# Designing a nanobody against thioredoxin

The target is thioredoxin from a Dependentiae bacterium.

Target sequence: MVQDITNNTFKKEVLESTKPVIIDAYASWCGPCQHMSPIFEEVANALGDSCTFFKLNVDEERELAAHLSIASIPTFLFFKNGVLASTESGYLSKADFEGKVTKLVKS

Starting nanobody, numbered sequentially rather than by an antibody scheme: QVQLQESGGGLVQPGGSLRLSCAASGSPVRKYDLGWYRQDPGKGRELVALINVVGKTDYAGSVKGRFTISRDNAKNTVYLEMSSLKPEDTAVYYCNARDVFTGRGPENFWGQGTQVTVSS

In silico complex, binder last:
Amino acid sequence: MVQDITNNTFKKEVLESTKPVIIDAYASWCGPCQHMSPIFEEVANALGDSCTFFKLNVDEERELAAHLSIASIPTFLFFKNGVLASTESGYLSKADFEGKVTKLVKS
Amino acid sequence: QVQLQESGGGLVQPGGSLRLSCAASGSPVRKYDLGWYRQDPGKGRELVALINVVGKTDYAGSVKGRFTISRDNAKNTVYLEMSSLKPEDTAVYYCNARDVFTGRGPENFWGQGTQVTVSS
């Protein structure tokens, strides 16, 4: 089960991480987020040794979401060496999402 | 913990350009919201430019289009490129690193400041 990131854990788990970090920004009411969630969990299980996966509940973490400039959901934030490398908004197929994760790890 | 040292200030003619640098040590700049502030004698520090941890920038209205903030994570340095300088830009400029993810509210770290004087 992928853990949620919060304002209190963001620095240690994301900014100070030596592994790539992928964050799924979501809300419980968001239909596309609900459809994306099993894909995100499946890829996290398959690639969790190469990078770290978190979820960010934008209703529970409004200040963090605003600080990260999250304007729509789902949004995927891709960090490498504590630096935001890219974002993707909207539903992604498993193949598209895995491809983006693999590219981040290899970059 | 992070320590900041500004440089690049000086005397410049109106319409001229300067590049301010802020070298950081003790902690990487990528972990902070970073900013430049300026201060006239006897007044508080005014925001000039910000760049946050995800690269989003914001500028005071009086400097938009003339000033650019940037950071170089490899050199652990923050920059302020200033162009089309006006006498009203004369001030001491301070580099700021703000740790917003402490769980106890934001913590600010400041440099010593560098003087910019715009005069003919």
């Amino acid at each position: 089960m992928v853990q949620d990131i919060t304002n209190n854990t963001f620095k240690k788990e994301v900014l100070e991480s030596t592994k790539p970090v992928i964050i799924d920004a979501y809300a419980s009411w968001c239909g596309p987020c609900q459809h994306m969630s099993p894909i995100f969990e499946e890829v996290a299980n398959a690639l969790g040794d190469s990078c770290t996966f978190f979820k960010l509940n934008v209703d529970e973490e409004r200040e963090l979401a605003a600080h990260l400039s999250i304007a729509s959901i789902p949004t995927f934030l891709f960090f490498k060496n504590g630096v935001l490398a890219s974002t993707e908004s909207g539903y992604l197929s498993k193949a598209d999402f895995e491809g983006k994760v693999t590219k981040l790890v290899k970059s | 913990q992070v320590q900041l040292q500004e440089s690049g200030g000086g005397l410049v003619q109106p319409g001229g350009s300067l590049r301010l640098s802020c070298a950081a040590s003790g902690s990487p700049v990528r972990k902070y919201d970073l900013g430049w502030y300026r201060q006239d004698p006897g007044k508080g520090r005014e925001l000039v430019a910000l760049i946050n941890v995800v690269g989003k920038t914001d500028y005071a209205g009086s400097v938009k289009g003339r000033f650019t903030i940037s950071r170089d994570n490899a050199k652990n340095t923050v920059y302020l490129e200033m162009s089309s300088l006006k006498p009203e830009d004369t001030a001491v400029y301070y580099c700021n690193a703000r740790d917003v993810f402490t769980g106890r509210g934001p913590e600010n770290f400041w440099g010593q400041g560098t003087q910019v004087t715009v005069s003919s």

All structures and binding outcomes here are computer predictions rather than measurements.

## CDR2 and CDR3 around target His67 and Lys11

Is the Lys56→Gln + Val100→Ser candidate predicted to bind more strongly than the starting nanobody, our initial reference?

Result: No, it is predicted to be weaker. Binder Gln56 gains a hydrogen bond to target Ser69. Binder Ser100 trades valine's packing against target His67 for a backbone hydrogen bond to target Asn7, while binder Phe101 picks up contact with that histidine. The new polar contacts may not repay the loss of valine's nonpolar surface.

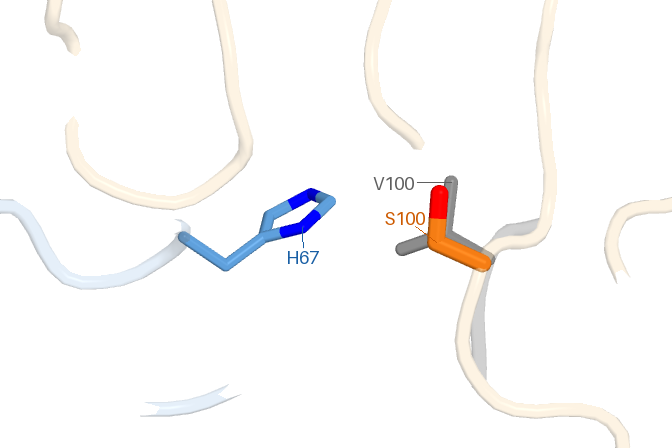
Binder Val100→Ser beside target His67, with the old side chain gray, the new one orange and the target blue. Throughout, dashed lines are the polar contacts of just the one model drawn; a bond that most other predictions lack is treated as absent in the text.

Is predicted binding preserved with Asn52→Asp + Lys56→Arg?

Result: No, it is greatly reduced. In the reference, binder Asn52 hydrogen-bonds to the backbone of target His67, and binder Lys56 only grazes target Ser69. Aspartate lacks asparagine's side-chain hydrogen-bond donor and adds a charge, which could spoil that bond. The candidate cannot be placed reliably on the target, so this remains an inference.

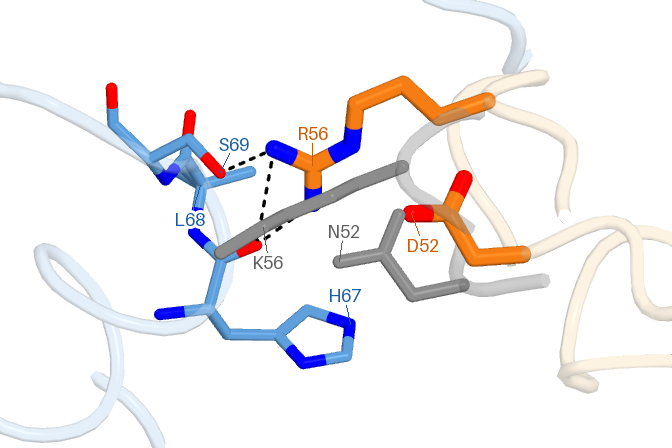
Binder Asn52→Asp + Lys56→Arg near target His67, Leu68 and Ser69.

Is Val53→Arg + Lys56→Arg + Phe101→Ile expected to give a poorer binder than the reference?

Result: Yes, a far poorer one, with no dependable bound structure. Binder Phe101 normally rests against target Phe10, Leu15 and Leu64, a hydrophobic patch that isoleucine may cover less fully. Binder Arg53 also puts a bulky charge where valine brushes target Leu15 and His67. The three effects cannot be separated.

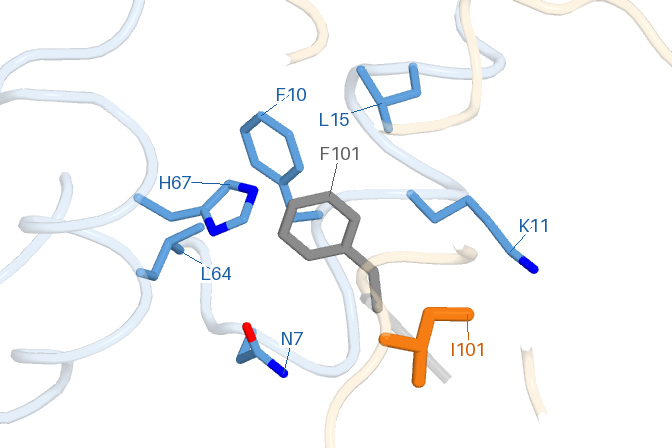
Binder Phe101→Ile, overlaid on the reference pose, near target Phe10, Leu15 and Leu64.

Does Val53→Thr + Asp99→Tyr strengthen predicted binding?

Result: No, it is much weaker. Binder Asp99 forms a salt bridge with target Lys11, which neutral tyrosine cannot reproduce, and binder Thr53 brings a hydroxyl near the nonpolar target Leu15. Either could hurt, but the modelled complex is too uncertain to show the new contacts.

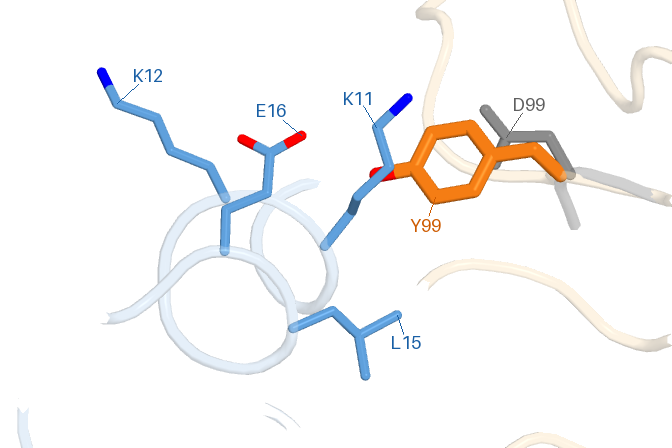
Binder Asp99→Tyr, overlaid on the reference pose, near target Lys11, Lys12, Leu15 and Glu16.

## Along the target's N-terminal helix

Is modelled binding preserved with Lys31→Leu + Gly103→Leu?

Result: It is preserved and improved, and this candidate becomes the reference. Binder position 31 gives up a salt bridge with target Glu16 and instead lies against target Lys11 and Leu15. Binder Leu103 packs against target Asn8, which glycine hardly reaches, and the backbone of binder Val100 gains a hydrogen bond to target Asn7. Leucine suits both another leucine and the hydrocarbon stem of a lysine, so the added packing plausibly outweighs the lost ion pair and some lost contact elsewhere.

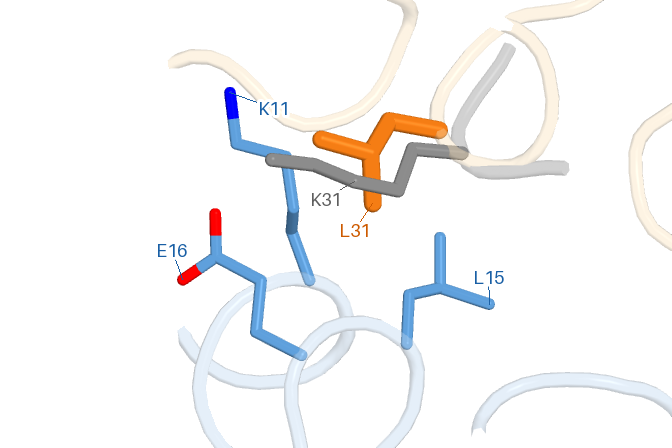
Binder Lys31→Leu beside target Lys11, Leu15 and Glu16.

Is the Asp99→Asn + Phe101→Tyr candidate predicted to be a poorer binder?

Result: Yes, far poorer. Both substitutions look conservative, but asparagine removes the charge that pairs with target Lys11, and tyrosine adds a hydroxyl to a ring nestled against target Phe10, Lys11 and Leu15. No trustworthy arrangement emerges to show which matters more.

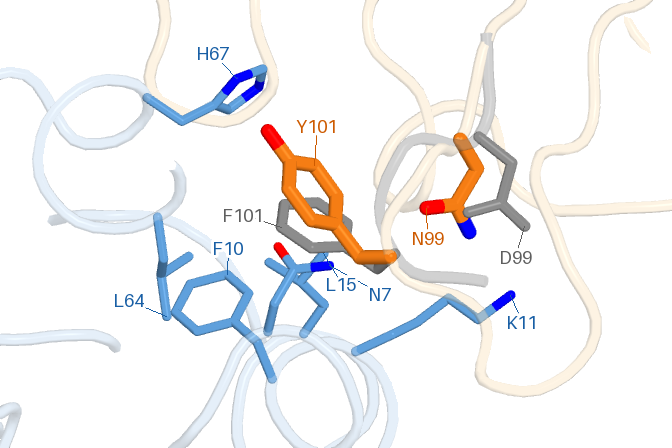
Binder Asp99→Asn + Phe101→Tyr, overlaid on the reference pose, near target Phe10, Lys11 and Leu15.

Is Arg30→Asn + Lys56→Leu computed to bind more strongly than the reference?

Result: No, the two are about equivalent, and the reference stays. Binder Asn30 keeps arginine's hydrogen bond to the backbone of target Leu15 and adds one to the backbone of target Gly82. Binder Leu56 sits more snugly than lysine against target Ser69. Extra contacts, then, do not guarantee a better prediction.

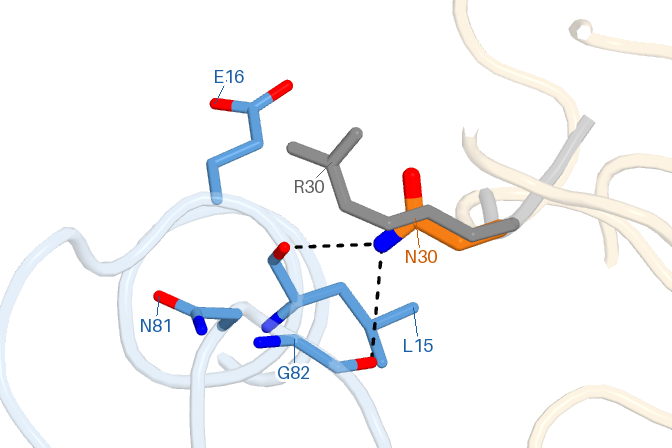
Binder Arg30→Asn near target Leu15, Glu16, Asn81 and Gly82.

Does predicted binding survive Val53→Glu + Phe101→Tyr?

Result: No, it falls sharply, and the candidate has no reliable placement. Binder Glu53 brings a charge near target Leu15, while binder Tyr101 again adds polarity beside target Phe10 and Leu15. Burying an unpaired hydroxyl is costly, which would fit both tyrosine candidates, though each carries a second substitution.

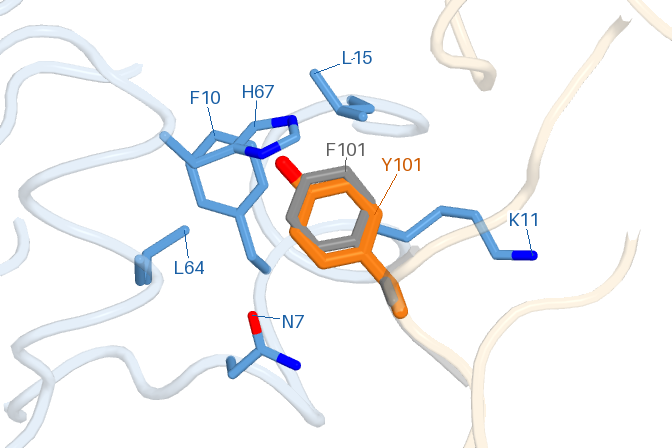
Binder Phe101→Tyr among target Phe10, Lys11, Leu15 and Leu64.

## CDR1 and the edges of the site

Is Arg30→His + Val100→Ile expected to make a poorer binder?

Result: No, it is predicted to be better, and it becomes the reference. Binder His30 retains the hydrogen bond to the backbone of target Leu15 and adds packing against target Gly82 and Val83. Binder Ile100 keeps valine's contacts with target Asn7 and His67, and binder Phe101 regains contact with target Leu64. A compact ring and a slightly larger aliphatic group may improve the fit, but the credit belongs to the pair.

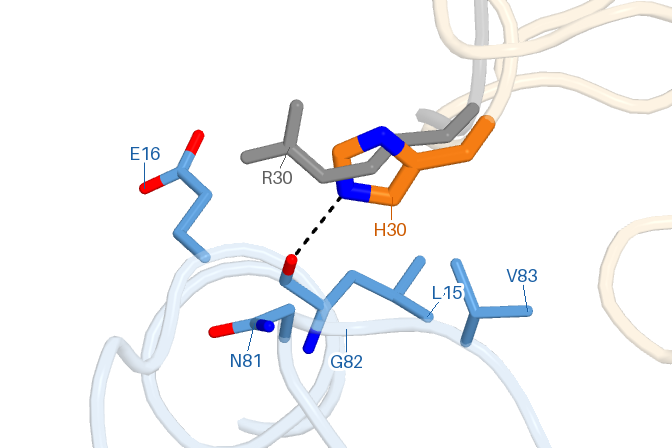
Binder Arg30→His near target Leu15, Gly82 and Val83.

Does Lys56→Arg + Leu103→Glu give a stronger binder in the prediction?

Result: No, an equivalent one, so neither substitution is kept. Binder Arg56 skims target Ser69 just as lysine does, and binder Glu103 loses most of leucine's contact with target Asn8. This tolerance suggests that both positions are peripheral, and that Arg56 is not the main cause of the earlier large losses.

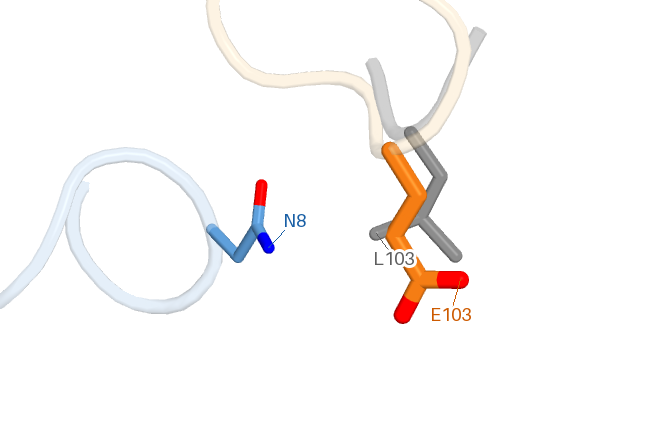
Binder Leu103→Glu beside target Asn8.

Is computed binding preserved with Leu31→Ala + Asn52→Leu?

Result: No, it is greatly reduced. Binder Ala31 still touches target Lys11 and Leu15 but no longer reaches target Glu16. Binder Leu52 cannot hydrogen-bond to the backbone of target His67 and finds no lasting contact, while binder Val54 loses target Phe79. A new hydrogen bond from binder Tyr32 to target Lys11 does not compensate. As with the aspartate candidate, losing the amide of binder Asn52 is a plausible cause.

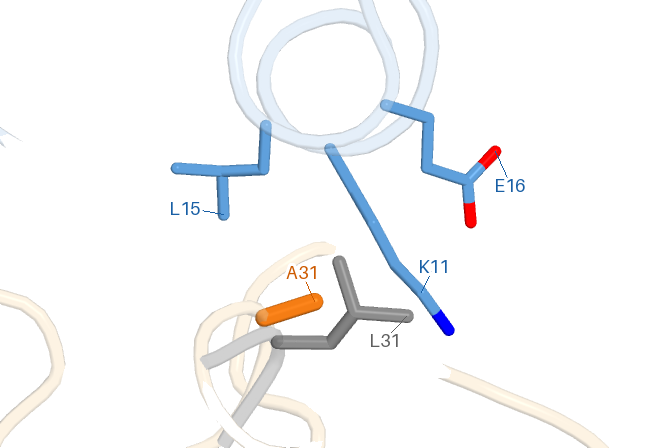
Binder Leu31→Ala beside target Lys11, Leu15 and Glu16.

Is the His30→Trp + Ile100→Ala candidate modelled as a poorer binder?

Result: Yes, by a wide margin. Binder Trp30 loses histidine's hydrogen bond to target Leu15 and its close fit against target Gly82 and Val83. Binder Ala100 makes only glancing contact with isoleucine's partners, target Asn7 and His67. One side chain is probably too large for its place and the other too small.

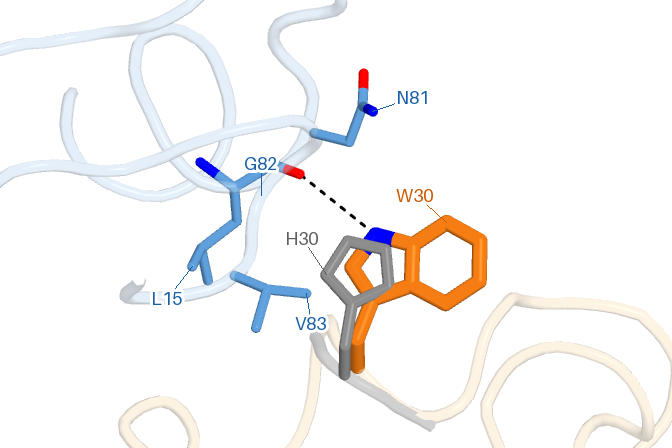
Binder His30→Trp near target Leu15, Asn81, Gly82 and Val83.

## The hydrophobic surface under CDR2 and CDR3

Is Val54→Ile + Phe101→Ser predicted to bind more strongly than the reference?

Result: No, far more weakly. Binder Ile54 keeps valine's contacts with target Leu68, Phe79 and Leu84. Binder Ser101, however, retains only target Lys11, giving up target Phe10, Leu15 and Leu64. The contrast points to the missing aromatic ring as the likelier cause.

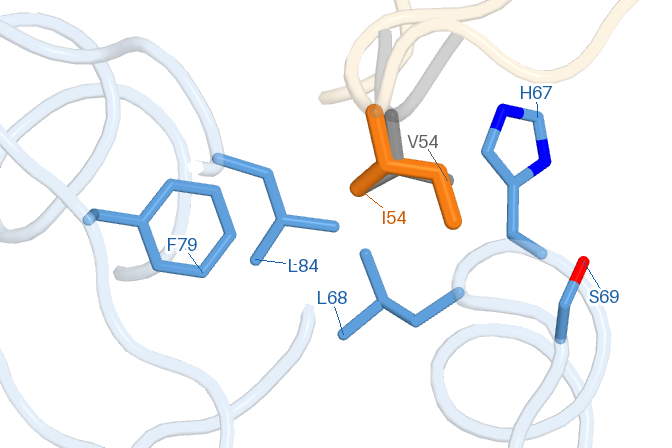
Binder Val54→Ile beside target Leu68, Phe79 and Leu84.

Is predicted binding maintained with Val53→Ile + Lys56→Arg + Thr57→Ile?

Result: It is maintained and improved, and all three substitutions enter the reference. Binder Ile53 packs against target Leu15 and His67, which valine only brushes. Binder Arg56 grazes target Ala66 and Ser69, and binder position 57 has no persistent contact before or after. Elsewhere, binder Phe101 gains target Asn7, while binder Leu31 and Leu103 lose their packing against target Lys11 and Asn8, respectively. Filling a small gap at position 53 is the simplest explanation, though that substitution is not tested alone.

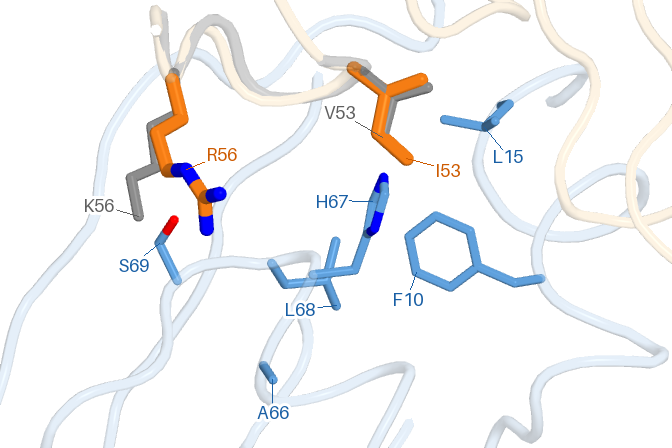
Binder Val53→Ile + Lys56→Arg near target Leu15, Ala66, His67 and Ser69.

Is Ile53→Val + Phe101→Leu expected to bind more poorly?

Result: Yes, much more poorly. Binder Val53 keeps target Leu15 but loses target His67. Binder Leu101 holds target Phe10 and Lys11 but gives up target Asn7, Leu15 and Leu64. Both replacements are nonpolar, so size and shape appear to matter here as well as hydrophobicity.

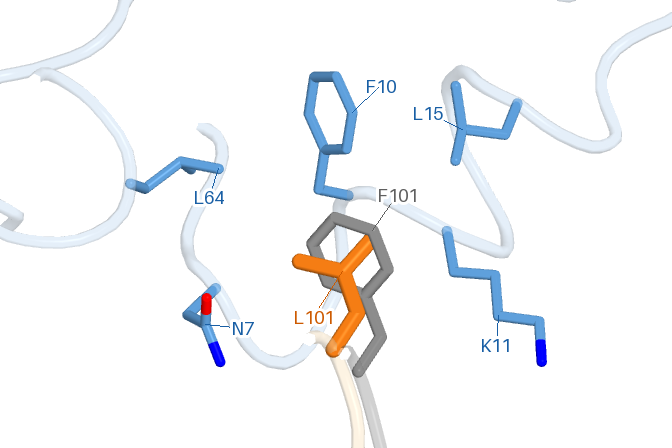
Binder Phe101→Leu among target Asn7, Phe10, Lys11, Leu15 and Leu64.

## Polar contacts of CDR1 and CDR3

Does Asp99→Phe + Ile100→Val yield a stronger predicted binder?

Result: No, a far weaker one, whose position on the target is uncertain. Valine at binder position 100 packs against target His67 in earlier references, as isoleucine does now. Suspicion therefore falls on removing the salt bridge to target Lys11, especially since every candidate lacking binder Asp99 fares very badly.

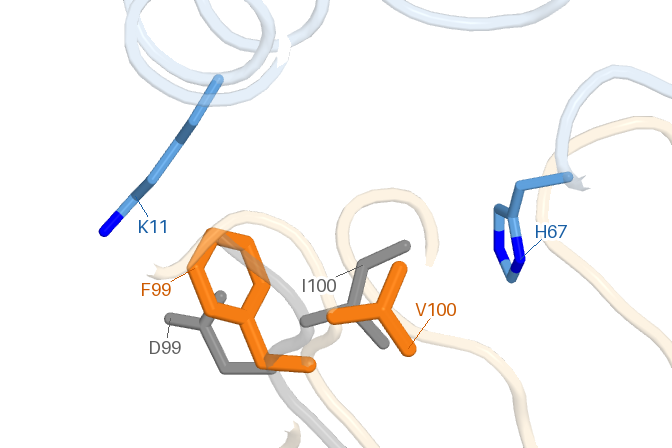
Binder Asp99→Phe + Ile100→Val near target Lys11 and His67.

Is modelled binding preserved with His30→Arg + Leu31→Ile?

Result: No, it is reduced. Binder Arg30 keeps histidine's contacts and adds a hydrogen bond to the backbone of target Asn81. Binder Ile31 stays on target Leu15 but exchanges target Glu16 for target Lys11, and binder Val54 loses target Phe79. With gains as well as losses, the contacts do not clearly explain the decline.

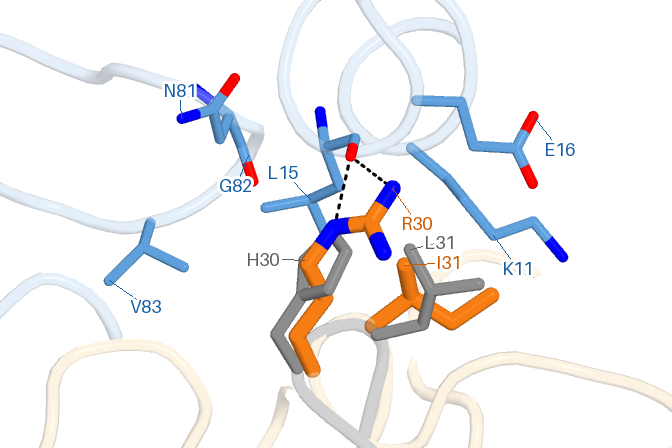
Binder His30→Arg + Leu31→Ile near target Lys11, Leu15, Glu16 and Asn81.

Is Asp33→Asn + Arg98→Ile + Ile100→Pro computed to be a poorer binder?

Result: Yes, it is poorer. Binder Asn33 loses aspartate's hydrogen bond to target His67, and binder Ile53 also loses its packing there. Binder Pro100 still rests on that histidine, while binder position 98 has no stable target contact in either form. Asparagine's weaker hydrogen-bond acceptor may be responsible, although the other substitutions could alter the shape of CDR3.

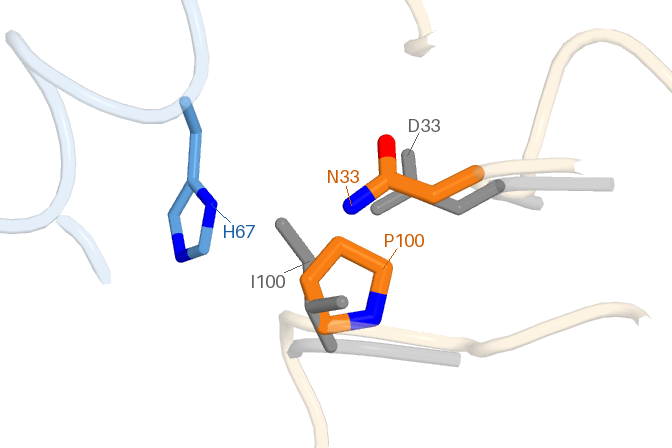
Binder Asp33→Asn + Ile100→Pro beside target His67.

## The whole interface

The best design is the reference established by Val53→Ile + Lys56→Arg + Thr57→Ile, which also carries Lys31→Leu + Gly103→Leu and Arg30→His + Val100→Ile. It is predicted to bind far better than the starting nanobody, and its interface is modelled with confidence.

Final sequence: QVQLQESGGGLVQPGGSLRLSCAASGSPVHLYDLGWYRQDPGKGRELVALINIVGRIDYAGSVKGRFTISRDNAKNTVYLEMSSLKPEDTAVYYCNARDIFTLRGPENFWGQGTQVTVSS

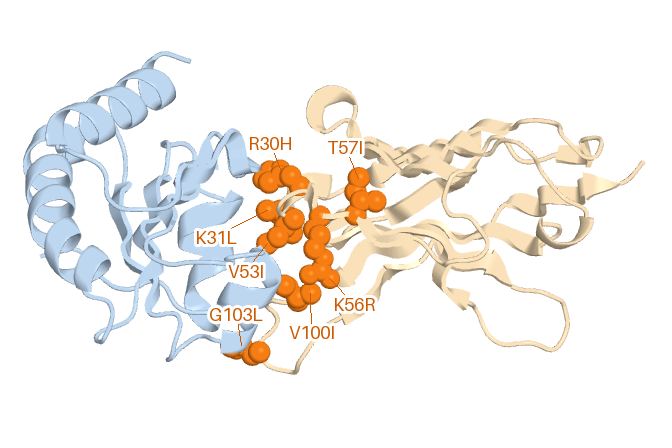
The final complex, with the target pale blue, the binder pale orange and the side chains that differ from the start shown as orange spheres.

The predictions favor a closely fitted hydrophobic center. Binder Phe101 covers target Phe10, Leu15 and Leu64, and binder Val54 meets target Leu68, Phe79 and Leu84. Around them, medium aliphatic side chains do best: binder Leu31 on target Leu15 and Glu16, binder Ile53 between target Leu15 and His67, and binder Ile100 on target His67.

They also favor specific polar partners. Binder Asp99 supplies a negative charge for target Lys11, binder Asn52 and Asp33 hydrogen-bond to target His67, and binder His30 bonds to the backbone of target Leu15 while fitting against target Gly82 and Val83. Binder positions 56 and 103 appear permissive.

Because every candidate combines substitutions, these single-position preferences are inferences. With that limit, the predictions argue against replacing binder Phe101 with a smaller or more polar residue, neutralizing Asp99 or Asp33, removing the amide of Asn52, placing a charge at 53, crowding 30 with tryptophan, or shrinking 100 to alanine or serine.